Engineer: What is the target?

Analyst: A DUF2993 domain-containing protein from an unclassified Luteitalea, possibly just one domain of it. The site comprises an exposed strand, a nearby helix and neighboring loops. Every structure and binding outcome here is computed, not measured.

Engineer: The target sequence is: MALLDRLRAELETGGARMAGAHVRVRLPLRQGLIDGLLAHLPGVPAGLAVALGPQLQVQVRYGGLHANARIRPSATLRPRPELTVELASQLVAWGLRTVALPPFVRLDGRLVRVALDQGPLHALAPLWRHVRSLTFIPTTDGLEVDLEARVDPEAPR

The starting design, a 65-residue minibinder, is: NRVLVEVERTFPKRYSLGDKVFTFDKPVTVRVIVTDDGVETEADADDIGELIELTKQLALAIVNN

A model of the two together, with the target as the first chain:
């Protein structure tokens, strides 16, 4: 995706202009946007579909499985950026172990952990060192991604 | 109006942009809201058009891809 590559390049080459920056981004994520991302981002596994529900609930289809889950409201940023999705059912979790998972996804009991610096989002990898928090807030028609970042005055090499 | 992105950037009390130095009594916040009808900006200081433009460029970059 051209935007992700451009943002990465600007942060890597224009870090001096961003030095000391404190930025907050609020991005409404509605069903149309998630559908578009899954359809067009390179590296998204074929047949992956996500339906957004209330209260950070999602319905996920992958590998012939249909799962109800909930997005954990705060992403883990250390040691690496991960989104966590909690499956509603242990039986579904066991069934999911019979499906080949992409290398950027791992299963930990009922927790599905998605690396945000690999796979479809690998172009964002340089940005994560600047991110101080990434949270998900329920909205009436989906969720809001709330990102806070701070670029240190002496940009990392 | 559907909000597509909101970007808020806080500039320090002293901020250099090229040859120009901005000096403020307190950190300055610029907020840019992009909707399907246009771009709205809000700032808590005067005479900071360049800083508003920087923040708008970031918001538009996010929306345009």
């Amino acid at each position: 995706m051209a935007l992700l590559d451009r943002l990465r390049a600007e942060l890597e080459t224009g870090g001096a202009r961003m030095a000391g920056a404190h930025v907050r981004v609020r991005l409404p994520l509605r069903q149309g946007l998630i559908d578009g991302l899954l359809a067009h981002l390179p590296g998204v596994p074929a047949g992956l579909a996500v339906a957004l529900g209330p209260q950070l609930q999602v319905q996920v289809r992958y590998g012939g499985l249909h799962a109800n889950a909930r997005i954990r409201p705060s992403a883990t940023l250390r040691p690496r950026p991960e989104l966590t999705v909690e499956l509603a059912s242990q039986l579904v979790a066991w069934g999911l172990r019979t499906v080949a998972l992409p290398p950027f996804v791992r299963l930990d009991g009922r927790l599905v952990r998605v690396a945000l610096d690999q796979g479809p989002l690998h172009a964002l990898a340089p940005l994560w060192r600047h991110v101080r928090s990434l949270t998900f807030i329920p909205t009436t028609d989906g969720l809001e991604v709330d990102l806070e970042a701070r670029v240190d005055p002496e940009a990392p090499r | 109006n559907r909000v597509l992105v909101e970007v808020e950037r806080t500039f320090p009390k002293r901020y250099s942009l090229g040859d120009k130095v901005f000096t403020f009594d307190k950190p300055v916040t610029v907020r840019v809201i992009v909707t399907d009808d246009g771009v709205e900006t809000e700032a808590d200081a005067d005479d900071i058009g360049e800083l508003i433009e920087l923040t708008k460029q970031l918001a538009l970059a996010i929306v345009n891809n």

How do they meet?

Analyst: The binder's first strand pairs with the target's strand, with backbone hydrogen bonds to target H22, R24 and R26. The binder's helix lies against target V23 and V25.

Engineer: Each step edits the best design so far, beginning with V7D. Binder V7, on the first strand, rests against target V25. What happens?

Analyst: The variant is a much poorer predicted binder, with no reliable pose. Aspartate probably pays heavily for putting a charge against a nonpolar side chain.

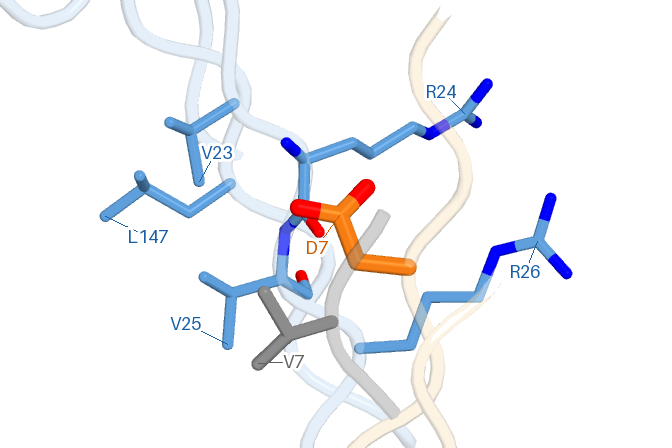
V7D laid onto the earlier pose near target V23 to R26, with the old side chain gray, the new one orange and target residues blue. Each close-up shows one of several predicted models, with close polar atoms joined by dashes; the text goes by what most predictions agree on, which may be fewer bonds.

Engineer: And V7T, at that same contact with target V25?

Analyst: That is a poorer predicted binder. Threonine only grazes target V23, R24 and V25. It has valine's shape, so its hydroxyl is the likely problem.

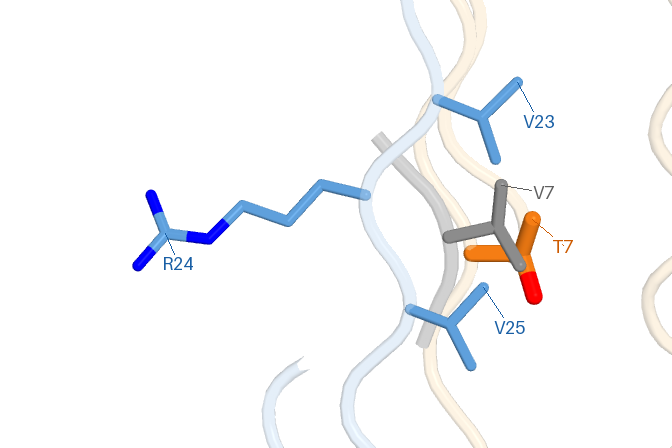
V7T beside target V23, R24 and V25.

Engineer: Q57E changes a binder helix residue with no consistent target contact. How does it fare?

Analyst: It gives a better predicted binder and is carried forward. E57 forms a salt bridge with target R17, which plausibly explains the gain.

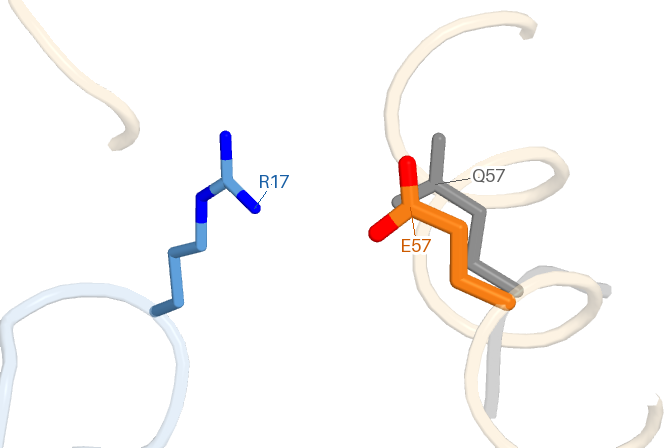
Q57E with target R17.

Engineer: Binder R9, on the first strand, lies against target V23 and hydrogen-bonds to the backbone of target R17. What about R9K?

Analyst: The result is a much poorer predicted binder. Lysine bonds to the backbone of target A19 instead, and the pose shifts, changing the strand pairing and losing contacts with target L27 and R30. Charge alone evidently does not reproduce arginine's fit.

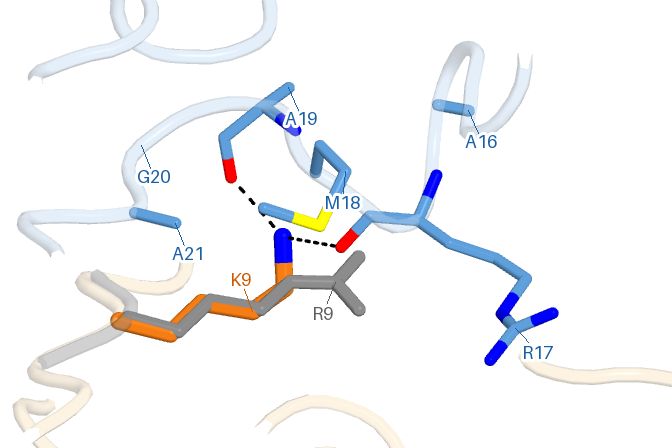
R9K near target A16 to A21, with the old binder laid onto the new pose.

Engineer: V7M returns to the valine touching target V25. What follows?

Analyst: A much poorer predicted binder, without a dependable pose. Methionine is nonpolar but longer and unbranched, so this position seems to need valine's shape as well as its chemistry.

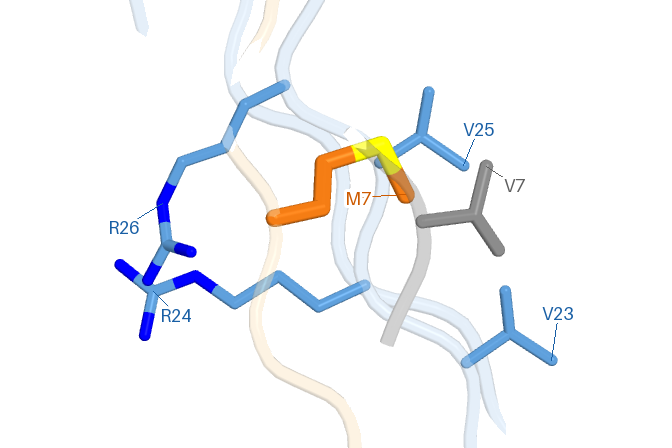
V7M laid onto the earlier pose near target V23 to R26.

Engineer: Binder L54, in the helix, leans on target R17. What does L54I do?

Analyst: It makes a poorer predicted binder. I54 has no persistent target contact, although binder Y15 now packs against target R17. Branching next to the backbone may limit isoleucine's reach, and it suits helices less.

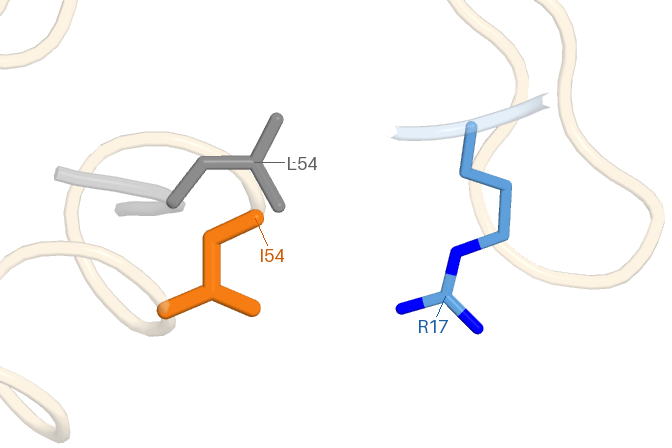
L54I with target R17.

Engineer: Binder R2, in the opening loop, touches target R30 despite their like charges. How about R2P?

Analyst: This is a poorer predicted binder. Proline hardly reaches target R30. Lost packing or a stiffer backbone may outweigh any relief from repulsion.

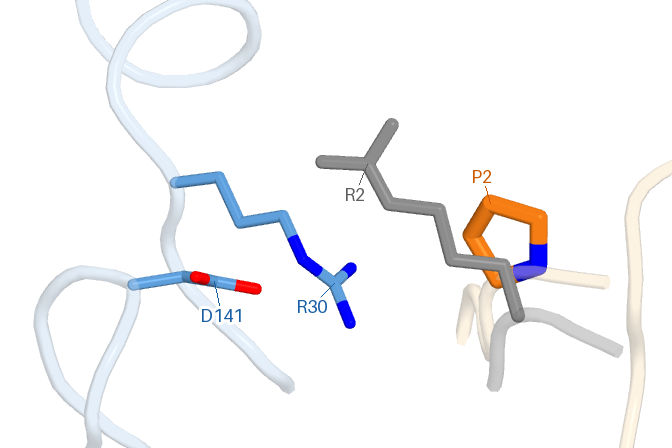
R2P with target R30 and D141.

Engineer: Next is Y15H, on the binder's second strand, where tyrosine hydrogen-bonds to the backbone of target R17.

Analyst: The edit yields a poorer predicted binder. Histidine keeps no regular target contact, and binder E57 ends up near the like charge of target E10. A smaller, more polar ring probably fills this space less well.

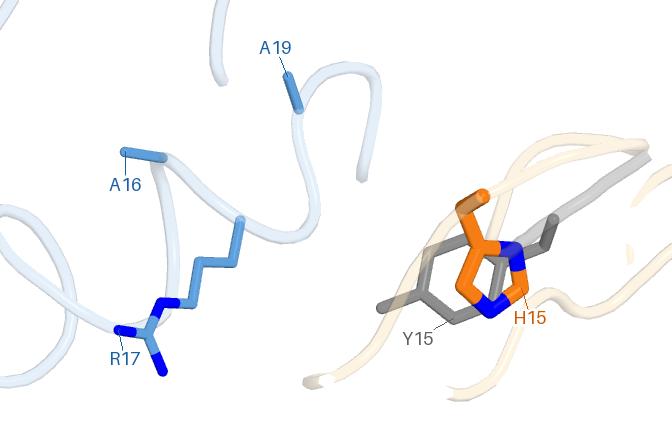
Y15H near target A16, R17 and A19.

Engineer: Binder L4, on the first strand, only brushes target L27 and P28. What comes of L4Y?

Analyst: A poorer predicted binder. Tyrosine brushes the same residues, so the contacts do not explain the decline.

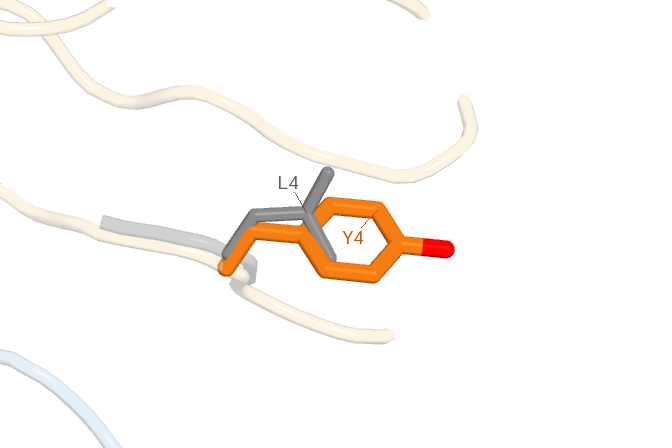
L4Y, with no target residue close enough to be drawn.

Engineer: What about R9W, replacing the arginine that touches target V23 and the backbone of R17?

Analyst: It is about as good a predicted binder, so arginine stays. The pose shifts: tryptophan contacts target L7, M18 and V23, and binder Y15 reaches target M18. The added packing may just offset the lost hydrogen bond and the cost of fitting a bulky ring.

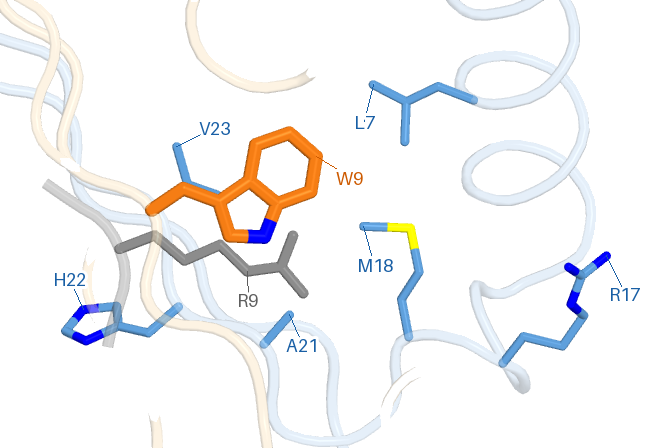
R9W among target L7, R17, M18, A21, H22 and V23.

Engineer: L54V revisits the helix leucine resting on target R17. What is the outcome?

Analyst: The design becomes a poorer predicted binder. Valine scarcely touches target R17. Together with isoleucine, it suggests that leucine's reach or helix preference matters here.

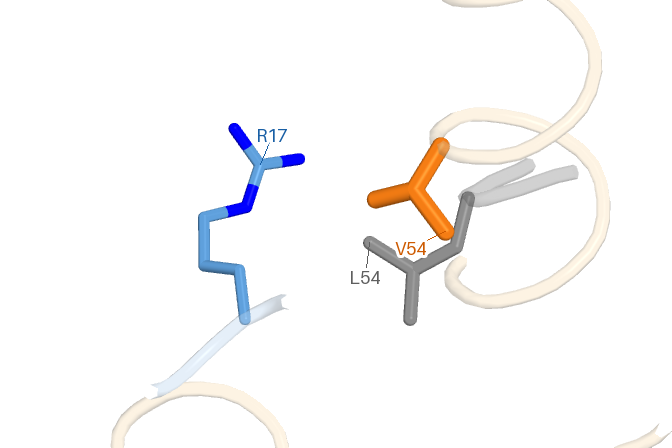
L54V with target R17.

Engineer: And R9I, again at the arginine contacting target V23 and R17?

Analyst: That is a much better predicted binder and becomes the best design so far. Isoleucine keeps the contact with target V23 and gives up the hydrogen bond. The pose shifts, bringing binder F11 and Y15 onto target M18, and binder P12 onto target A21. A compact, strand-favoring hydrophobic residue probably lets these surfaces settle together in a way that arginine, lysine and tryptophan do not.

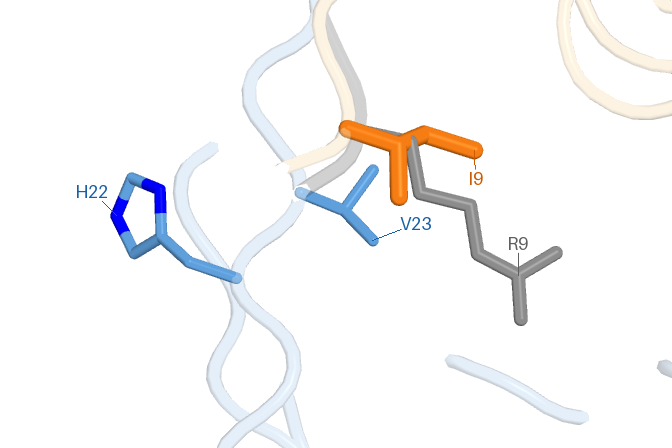
R9I beside target H22 and V23, with the old binder laid onto the new pose.

Engineer: Binder S16, on the second strand, now touches target R17 and shares a backbone hydrogen bond with it. What does S16R bring?

Analyst: An essentially unchanged predicted binder, and the edit is dropped. Arginine only skims target R17. In a shifted pose, binder Y15 and L17 pick up contacts with target R17, while others with target L7, M18 and A21 go. These exchanges may cancel out.

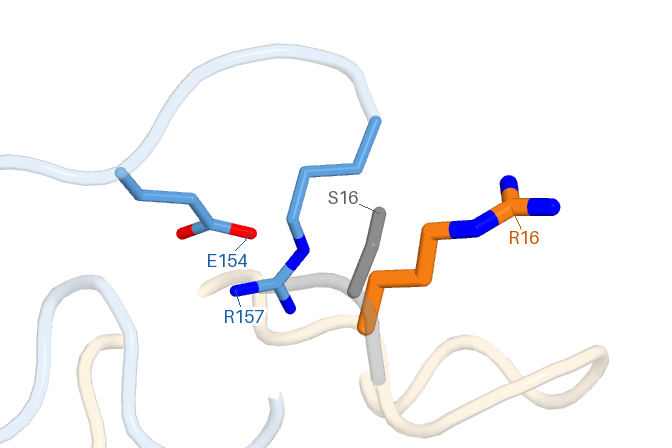
S16R with target E154 and R157, the old binder laid onto the new pose.

Engineer: The backbone of binder G18, in a loop, hydrogen-bonds to target R17. How does G18Q compare?

Analyst: It is neither a better nor a poorer predicted binder, so glycine remains. Glutamine makes only faint contact with target R17, suggesting that the bond contributes little.

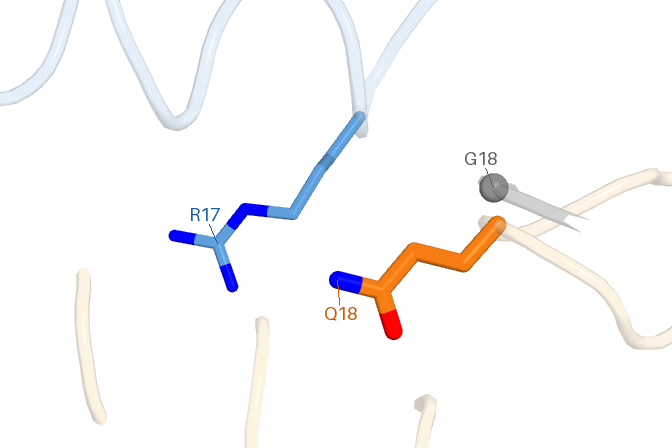
G18Q near target R17, with the old binder laid onto the new pose.

Engineer: Binder E6, on the first strand, has both a backbone hydrogen bond and a salt bridge with target R26. What happens with E6Q?

Analyst: The variant is a comparable predicted binder and is not kept. The backbone bond survives without the salt bridge, so the charge pair appears dispensable.

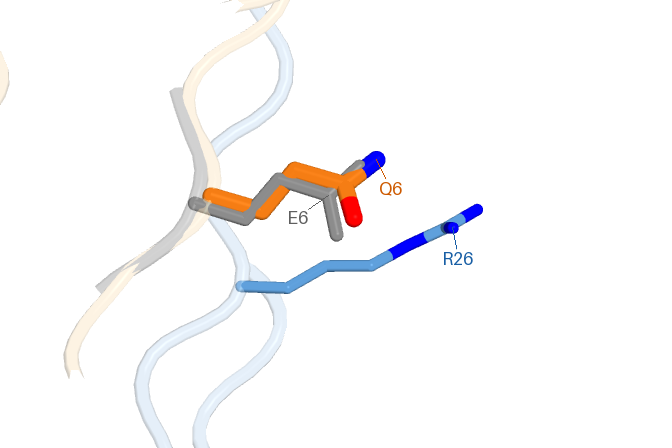
E6Q with target R26.

Engineer: Binder Y15 now lies against target M18. What about Y15F?

Analyst: This is a better predicted binder, and the edit stays. Phenylalanine holds the same contact, and binder L17 gains target L3 and E10. Binder F11 loses target M18, and binder E57 loses a backbone bond to target L4. In this pose, a ring without a hydroxyl probably suits the nonpolar surroundings better.

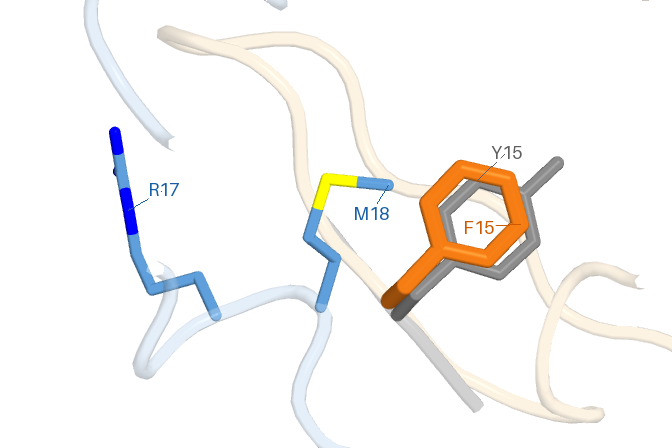
Y15F beside target R17 and M18.

Engineer: Binder L17, on the second strand, nestles among target L3, R6, L7, E10 and M18. How does L17Q do?

Analyst: It is a poorer predicted binder. Glutamine leaves that patch for target R17, and the pose shifts. Binder F15 loses target M18 and binder S16 loses its backbone bond, despite a restored salt bridge from binder E57 to target R17. Leucine's hydrophobic side chain likely anchors this region.

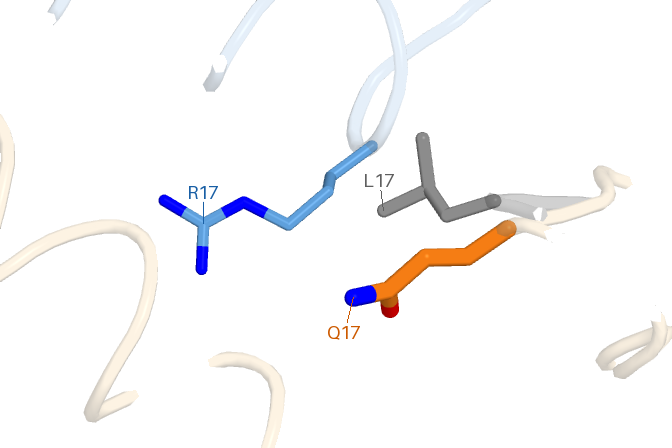
L17Q near target R17, with the old binder laid onto the new pose.

Engineer: D19P alters a binder loop residue that forms a salt bridge with target R6. What results?

Analyst: Roughly as good a predicted binder, so aspartate is retained. Proline rests against target R6, perhaps making up for the salt bridge, while binder L17 loses target E10.

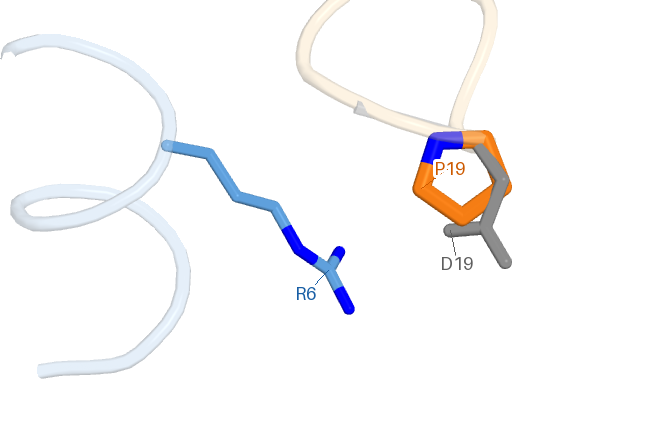
D19P with target R6.

Engineer: Binder I62, in the helix, contacts target V25 and L124. And I62M?

Analyst: It makes a similar predicted binder and is not adopted. Methionine touches both residues too, so this spot seems tolerant of a different hydrophobic shape.

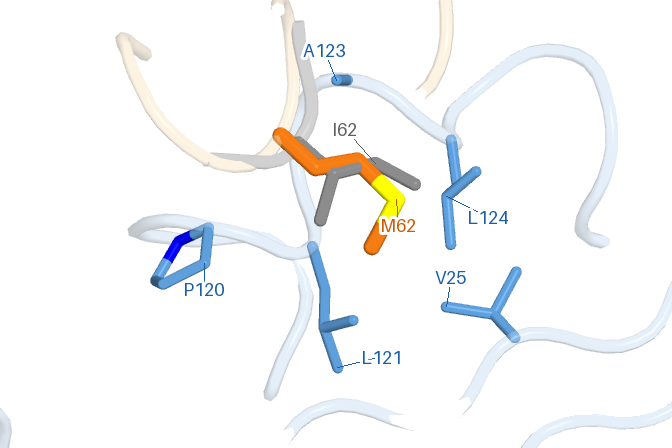
I62M among target V25, P120, L121, A123 and L124.

Engineer: Which design is best overall?

Analyst: The one carrying R9I/Y15F/Q57E, a much better predicted binder than the start, with a confidently modelled interface. Its sequence is: NRVLVEVEITFPKRFSLGDKVFTFDKPVTVRVIVTDDGVETEADADDIGELIELTKELALAIVNN

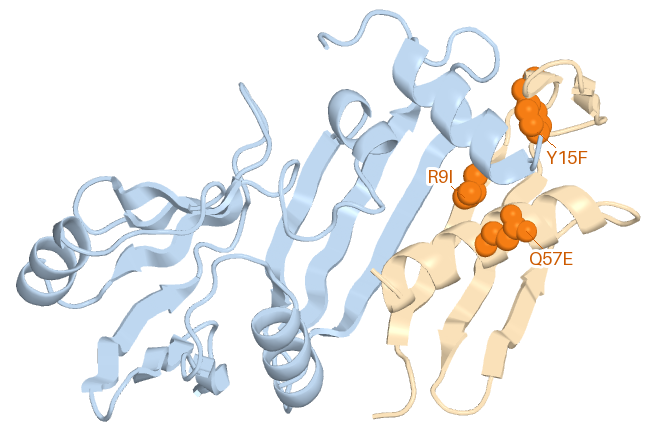
The final complex, with the target pale blue, the binder pale orange and side chains that differ from the start as orange spheres.

Engineer: What does this target want from a binder?

Analyst: The predictions favor a paired strand, with the backbones of binder E6, E8 and T10 bonding to target R26, R24 and H22. Between them, they favor compact, branched hydrophobic side chains: binder V7 against target V25, and binder I9 against target V23.

They also favor a second nonpolar patch, with binder F15 on target M18, and binder L17 and L54 against the target helix around L3 and L7. Binder I62 covers target V25 and L124, where methionine serves equally well.

The salt bridges at binder positions 6 and 19 look optional. Binder E57 helps when introduced, but finally rests on target L4 without its salt bridge.

The predictions argue against polar or longer side chains at binder position 7, lysine at 9, histidine at 15, glutamine at 17, and isoleucine or valine at 54, as well as proline at 2 and tyrosine at 4.